# Mutating a minibinder against ribonuclease P protein component 2

Target, ribonuclease P protein component 2 from a Candidatus Woesearchaeota archaeon: MKPILPSLREKNRYIVYALKSDKKLKFDDIKMAIEKAHLDFLGELGSASSGIRVMDHFSQNKGIVKVNSKFLDKSRVALMMMDKVKGSKVEVKNVGVSGTLKKAKAKFFNNGGGV

Starting binder, 83 residues: PNYPLTPAERDRVLDGLVADFNRVRDQIRASGDPDEIRRLFAGFADRMAAKAREYSGDKEVVEITELKVARMRQVMDEALAAQ

Modelled complex:
């Protein structure tokens, strides 16, 4: 097992998304909608290849999606095309992208009260 | 276009493709006319093909246009089945 040099292994990216809705939404429903958006856009093989994982961190109406770096733009497009969570209308915005989960949390969360 | 696209230029292109998709999806879902539904899809597919030609030097943009056409076909098929 192994033979692939570390520099040839796929890298991950962390997409921070913001979700706007007039309704209170449960995270589990948001997660399912994000997963469905990727399945619908990429198909089963494409979604599996993307390595998509909806991270459990959700606050300030923002969450994080982990994807293979080769699928970064495709995943961002899938997110921005999402318009419903459990039948409720939503708008999804791309807040930013980071190379690690730690940087995503530090850069895009809890930054409004830094004084 | 100059290649590779800058991040800002690529973001603008992708945002425009999303906006077009979202608009046409909503039009198809609101339509009760199978001929209008098919025409809206065909127009969208033609615009995606034109974008793929315009941005042919960016493989990612081209692939995304192809995926959007495939996704819009699913939207059309669902709308036609609901008639």
């Amino acid at each position: 097992m192994k033979p692939i040099l570390p520099s040839l292994r796929e890298k991950n990216r962390y997409i921070v998304y913001a979700l706007k809705s007039d309704k209170k939404l449960k995270f589990d429903d948001i997660k399912m909608a994000i997963e469905k958006a990727h399945l619908d856009f990429l198909g089963e093989l494409g979604s599996a290849s993307s390595g998509i994982r909806v991270m459990d961190h959700f606050s300030q109406n923002k969450g994080i999606v982990k994807v293979n770096s080769k699928f970064l733009d495709k995943s961002r497009v899938a997110l921005m095309m999402m318009d419903k969570v459990k039948g409720s209308k939503v708008e999804v915005k791309n807040v930013g992208v980071s190379g690690t989960l730690k940087k995503a949390k530090a850069k895009f969360f809890n930054n409004g009260g830094g004084v | 276009p100059n290649y590779p696209l800058t991040p800002a230029e690529r973001d603008r292109v992708l945002d425009g493709l999303v906006a077009d998709f979202n608009r046409v999806r909503d039009q198809i879902r609101a339509s009760g006319d199978p001929d209008e539904i098919r025409r809206l899809f065909a127009g969208f597919a033609d615009r995606m093909a034109a974008k793929a030609r315009e941005y042919s030097g960016d493989k990612e943009v081209v692939e995304i246009t192809e995926l959007k056409v495939a996704r819009m076909r699913q939207v059309m098929d669902e709308a036609l089945a609901a008639q």

The site is mostly helical. The target's Phe41, Val77, Met80 and Met81 form a hydrophobic patch, bordered by its charged Asp40, Asp73, Lys74, Arg76 and Asp83. The binder meets it with helices 1 and 3. All structures and outcomes here are computed, not measured. Each variant is compared with the working design, which is initially the starting binder.

## 1. p.Asn2Pro

The binder's Asn2 sits in a loop, with no lasting hold on the target. With p.Asn2Pro in place, predicted binding is about the same. Proline makes no persistent contact either, probably because the position lies outside the interface. Asn2 stays.

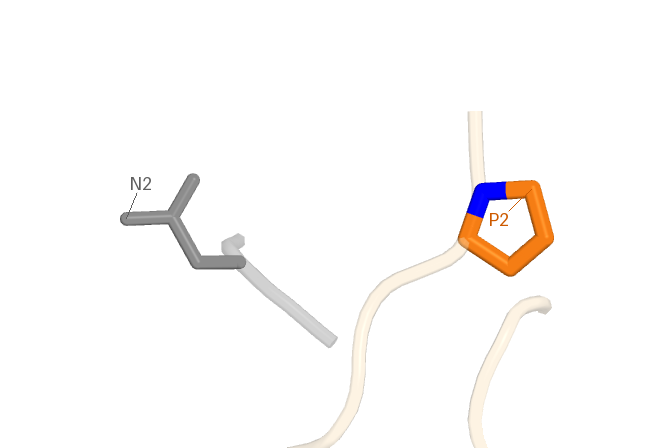
p.Asn2Pro with the old binder overlaid on the new pose; close-ups show old side chains gray, new ones orange and target residues blue, though none is near enough here. In every panel, a dashed line is a polar contact in that particular model; only those that persist from model to model count as bonds in the text.

## 2. p.Arg10Glu

Arg10, on binder helix 1, forms a salt bridge with the target's Asp73. p.Arg10Glu: a much worse binder, by prediction. No reliable placement emerges, plausibly because the charge reversal turns attraction into repulsion. Arg10 stays.

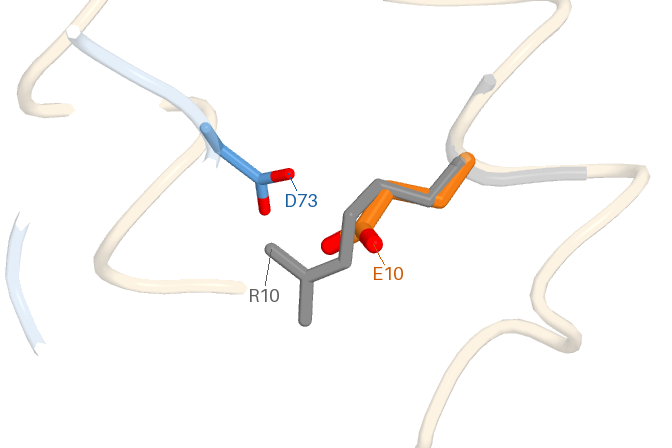
p.Arg10Glu overlaid on the earlier pose, with target Asp73.

## 3. p.Val18Glu

Val18, on binder helix 1, rests against the target's Val77, Met80 and Met81. If the binder takes on p.Val18Glu, its predicted engagement is severely impaired. The pose changes, and Glu18 pairs with the target's Lys31, near its acidic Glu35 and Asp56. Burying a carboxylate in the original hydrophobic patch is probably too costly. Val18 stays.

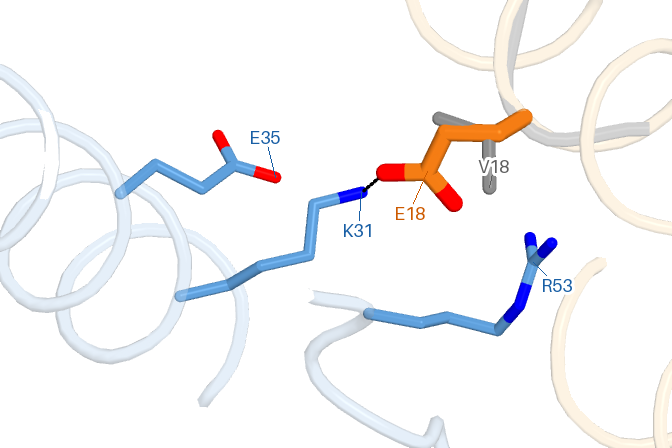
p.Val18Glu with the old binder overlaid on the new pose, showing target Lys31, Glu35 and Arg53.

## 4. p.Arg71Lys

Arg71, on binder helix 3, lies against the target's Asp40 and forms a salt bridge with it, close to the target's positive Lys36. The model suggests that p.Arg71Lys leaves affinity far lower than before. Lysine only grazes Asp40, and the binder's Glu60 loses its packing against target Lys74. Arginine's reach and broad guanidinium group seem to matter beyond its charge. Arg71 stays.

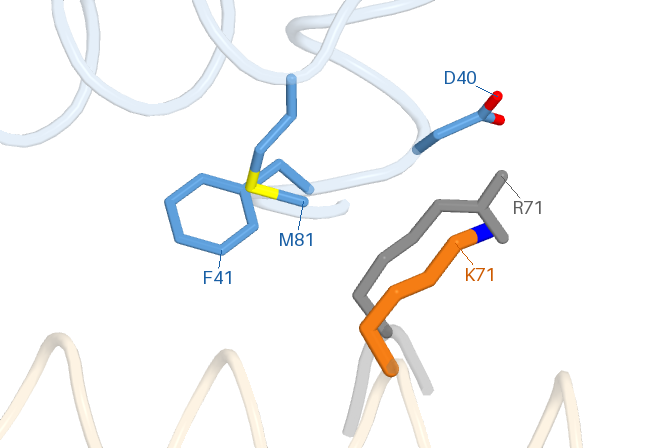
p.Arg71Lys with target Asp40, Phe41 and Met81.

## 5. p.Phe21His

Phe21, on binder helix 1, leans on the target's Met81. With p.Phe21His in place, the binder is predicted to bind better. Histidine meets the same methionine, so the contacts do not explain the gain; a smaller, more polar ring may suit this spot. His21 enters the working design.

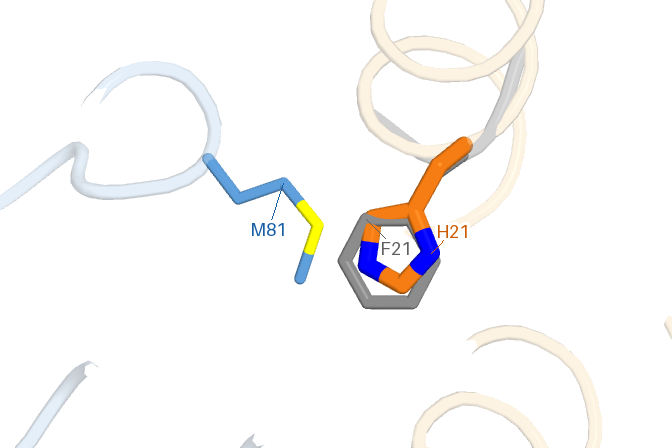
p.Phe21His with target Met81.

## 6. p.His21Leu

The binder's newly installed His21 touches target Met81. p.His21Leu: a much weaker binder in the model. Leucine still reaches Met81, so again the contacts offer no explanation. Both ring-bearing residues fare better, which hints that a flat shape counts for more than hydrophobicity. His21 stays.

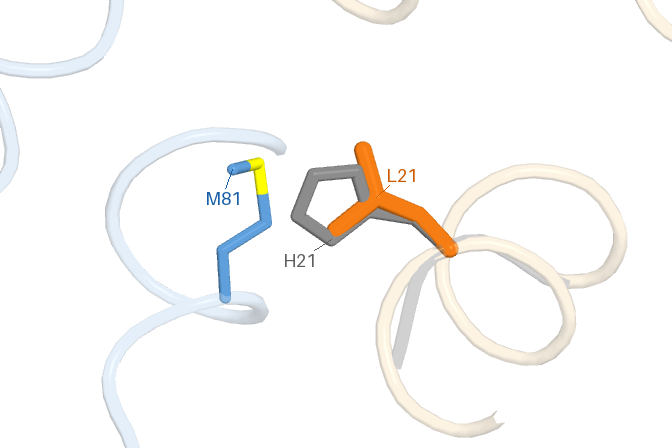
p.His21Leu with target Met81.

## 7. p.Glu60Gly

Glu60, on binder helix 3, forms a salt bridge with the target's Lys74 while sitting near its negative Asp73. If the binder takes on p.Glu60Gly, engagement is expected to fall sharply. Glycine keeps no regular contact, and the binder's Leu14 loses its packing with target Val77. Removing the whole side chain may leave a gap and loosen the helix. Glu60 stays.

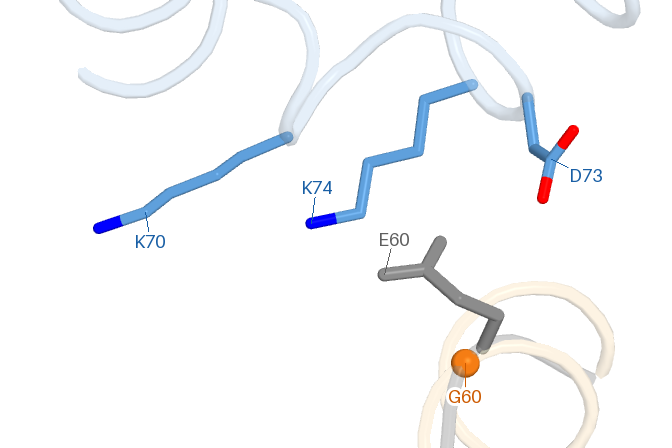
p.Glu60Gly with target Lys70, Asp73 and Lys74.

## 8. p.Leu14Lys

Leu14, on binder helix 1, nestles against the target's Asp73 and Val77. The model suggests that p.Leu14Lys leaves affinity far lower. The binder has no dependable docking position. Although Asp73 offers an opposite charge, a flexible, charged chain probably fits poorly against Val77. Leu14 stays.

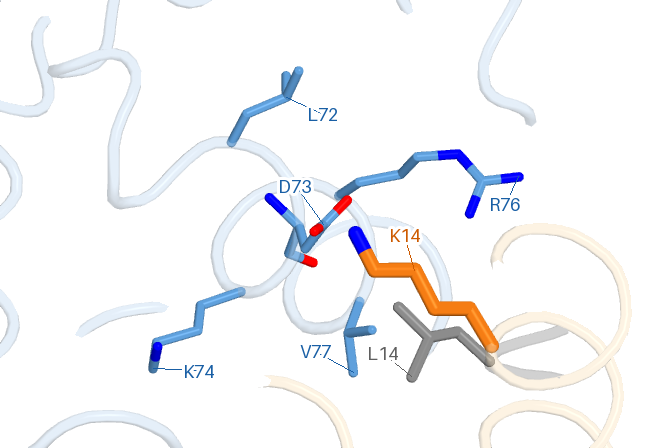
p.Leu14Lys overlaid on the earlier pose, with target Leu72, Asp73, Lys74, Arg76 and Val77.

## 9. p.Ser56Arg

The binder's Ser56 lies in a loop and has no consistent target partner. With p.Ser56Arg in place, predicted binding is essentially unchanged. Even the long arginine finds no partner, suggesting that this position contributes little to the interface. Ser56 stays.

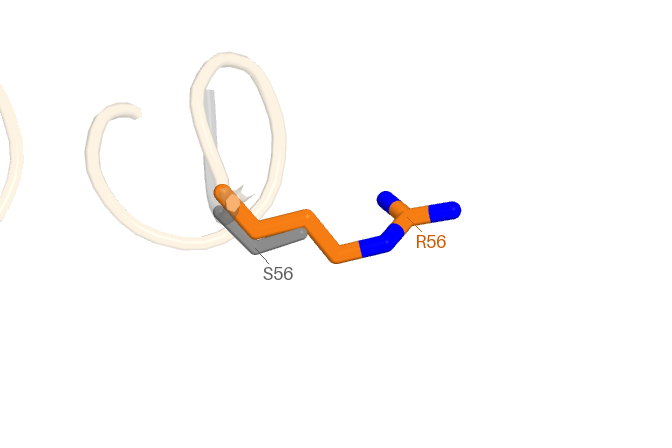
p.Ser56Arg, with no target residue near enough to draw.

## 10. p.Leu14Ala

This variant returns to the binder's Leu14, which covers target Asp73 and Val77. p.Leu14Ala: a far poorer binder, as computed. The complex cannot be placed with confidence. Alanine adds no charge, so the likely problem is that its methyl group leaves too much space unfilled. Leu14 stays.

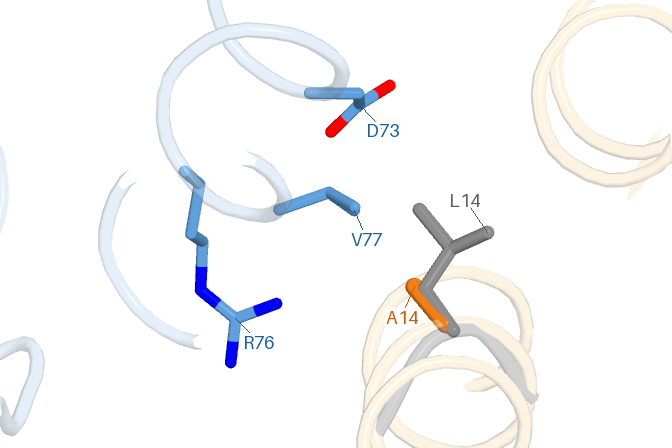
p.Leu14Ala overlaid on the earlier pose, with target Asp73, Arg76 and Val77.

## 11. p.Arg25Tyr

Arg25, on binder helix 1, hydrogen-bonds to the backbone of target Met81 and lies along target Asp83, forming a salt bridge. If the binder takes on p.Arg25Tyr, its modelled engagement is greatly impaired. No convincing pose is found. A neutral, rigid tyrosine presumably cannot serve both backbone and carboxylate as arginine does. Arg25 stays.

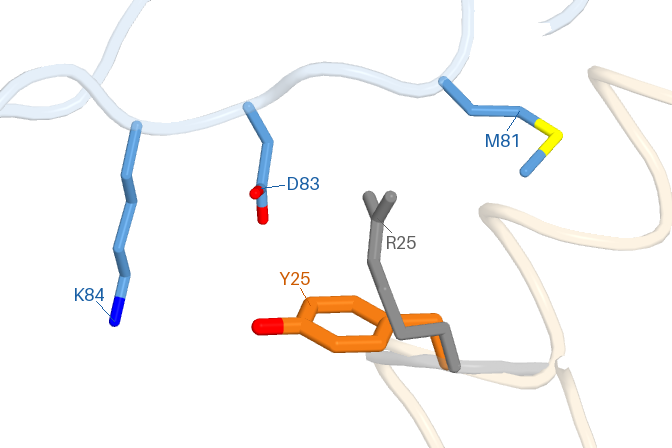
p.Arg25Tyr overlaid on the earlier pose, with target Met81, Asp83 and Lys84.

## 12. p.Lys68Ala

In the working design, Lys68 on binder helix 3 lies against the target's Phe41. The model suggests that p.Lys68Ala leaves affinity higher than before. Alanine only brushes the target's Phe41 and Met81, while the binder's Gln74 gains a hydrogen bond to the backbone of target Asp40. Removing a charge from this hydrophobic patch may let the helix settle more comfortably. Ala68 joins His21 in the working design.

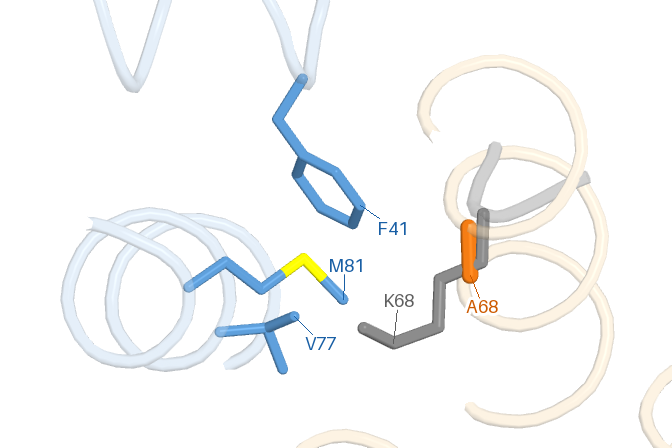
p.Lys68Ala with target Phe41, Val77 and Met81.

## 13. p.Ile64Tyr

Ile64, on binder helix 3, fits against the target's Asp73, Lys74 and Val77. With p.Ile64Tyr in place, the binder is predicted to bind much worse. Its position on the target becomes uncertain, probably because tyrosine is too large for this enclosed spot. Ile64 stays.

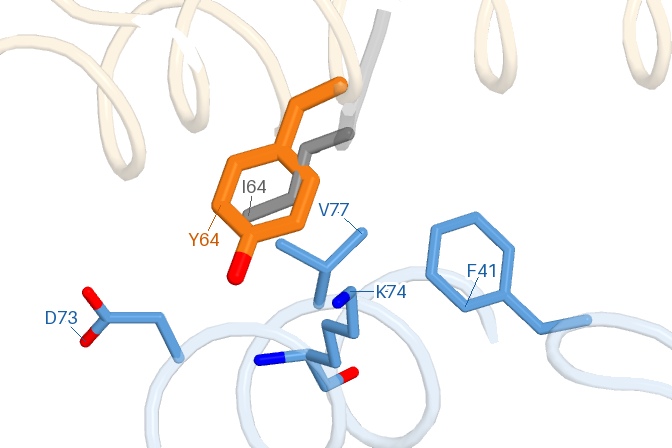
p.Ile64Tyr with target Phe41, Asp73, Lys74 and Val77.

## 14. p.Leu14His

The binder's Leu14 still contacts target Asp73 and Val77. p.Leu14His: no appreciable change in predicted binding. Histidine keeps both contacts, while the binder's Asp11 gains packing against target Arg76 and its Asp15 gains a salt bridge to that arginine. Taken with the lysine and alanine variants, this suggests a need for moderate bulk without a full charge. Leu14 stays.

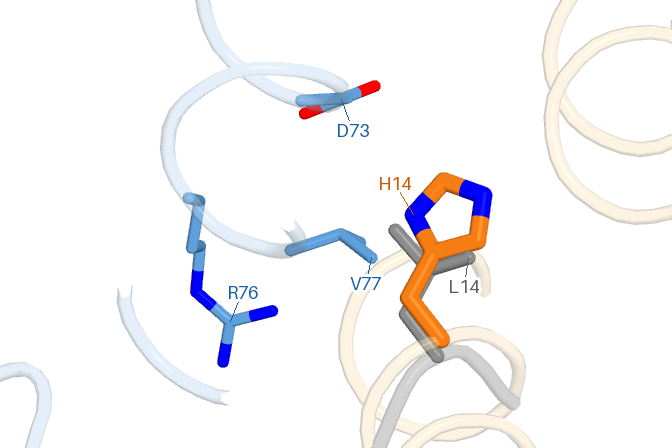
p.Leu14His with target Asp73, Arg76 and Val77.

## 15. p.Glu63Lys

Glu63, on binder helix 3, forms a salt bridge with the target's Lys74. If the binder takes on p.Glu63Lys, its predicted engagement is roughly preserved. Lys63 hardly meets Lys74, and the binder's Val18 loses contact with target Met81. The bridge appears dispensable, perhaps because the binder's Glu60 also pairs with Lys74. Glu63 stays.

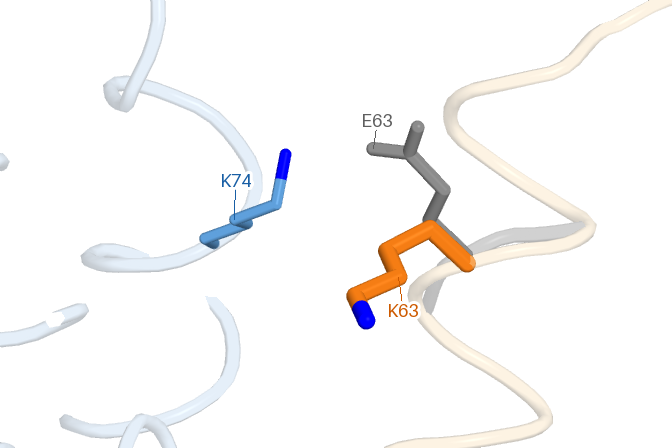
p.Glu63Lys with target Lys74.

## 16. p.Arg29Glu

Arg29, on binder helix 1, pairs with the target's Asp83. The model suggests that p.Arg29Glu leaves affinity about where it was. Glutamate sits near the negative Asp83 but forms a salt bridge with target Lys84. Exchanging one partner for another plausibly offsets the reversal. Arg29 stays.

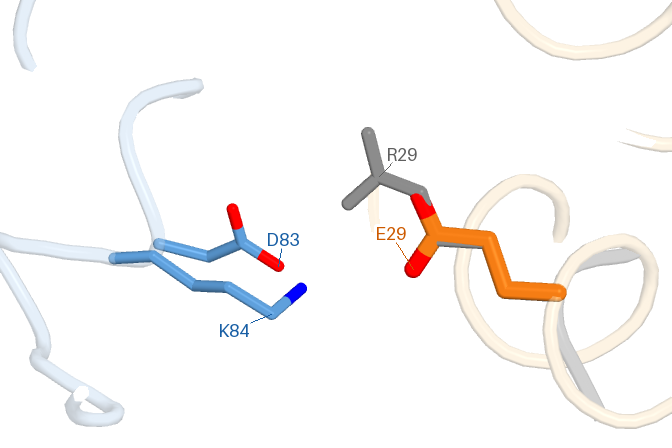
p.Arg29Glu with target Asp83 and Lys84.

## 17. p.Glu60Ile

The binder's Glu60 now lies against target Asp73 and Lys74, sharing a charge with the first and bridging to the second. With p.Glu60Ile in place, computed binding is much the same. Isoleucine rests on Asp73, and the binder's Glu63 gains packing against Lys74. Given the glycine result, having a side chain here seems more important than the salt bridge, although relief of repulsion from Asp73 may compensate. Glu60 stays.

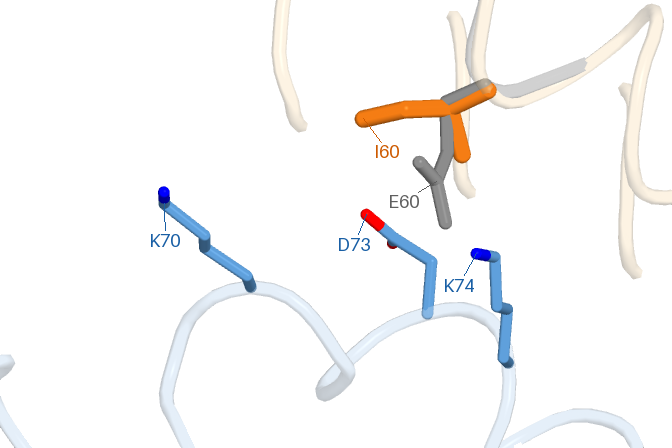
p.Glu60Ile with target Lys70, Asp73 and Lys74.

## 18. p.Ala68Ile

The binder's Ala68 only skims target Phe41 and Met81. p.Ala68Ile: predicted binding holds about level. Isoleucine contacts the target's Phe41 and Val77. The binder's Arg71 gains packing with target Met81, while its Glu60 loses packing with target Lys74. Since larger nonpolar bulk is tolerated, the earlier gain probably owes more to losing lysine than to alanine's small size. Ala68 stays.

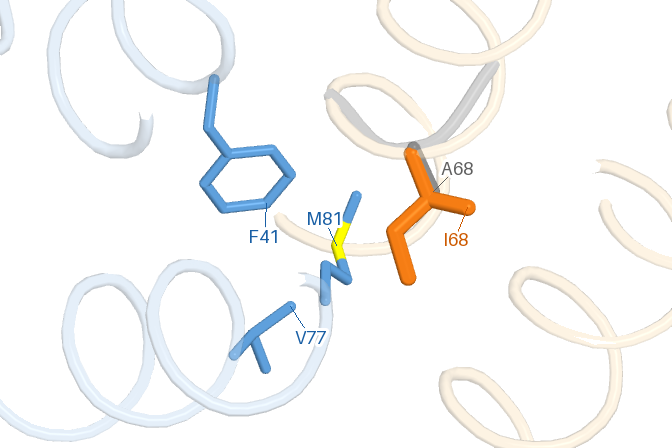
p.Ala68Ile with target Phe41, Val77 and Met81.

## The final design

The best design overall is p.Phe21His+p.Lys68Ala: PNYPLTPAERDRVLDGLVADHNRVRDQIRASGDPDEIRRLFAGFADRMAAKAREYSGDKEVVEITELAVARMRQVMDEALAAQ

It is predicted to bind far better than the starting binder, with a confidently modelled interface. Beyond the contacts already described, its Asn22 hydrogen-bonds to the backbone of target Met80.

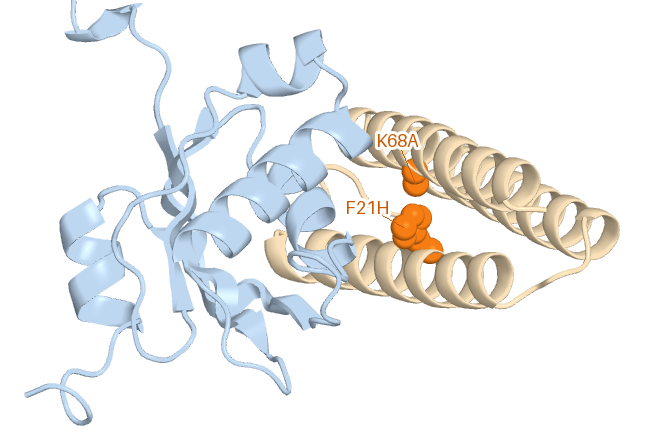
The final complex, with the target pale blue, the binder pale orange and the side chains that differ from the start as orange spheres.

## What this target wants

The predictions favor close-fitting, uncharged side chains over the target's Phe41, Val77, Met80 and Met81. On the binder, that means leucine or histidine at 14, valine at 18, isoleucine at 64, and alanine or isoleucine rather than lysine at 68. At 21 they favor a ring, with histidine ahead of phenylalanine.

Around this patch, they favor keeping three binder arginines: Arg10 for the target's Asp73, Arg25 for its Asp83 and Met81 backbone, and Arg71 for its Asp40. Binder position 60 accepts glutamate or isoleucine. Positions 29 and 63 tolerate charge reversal, and the loop mutations at 2 and 56 make little difference.

The changes to avoid in the binder, according to the predictions, are glutamate at 10 or 18, lysine or alanine at 14, leucine at 21, tyrosine at 25 or 64, glycine at 60, and even the seemingly conservative lysine at 71.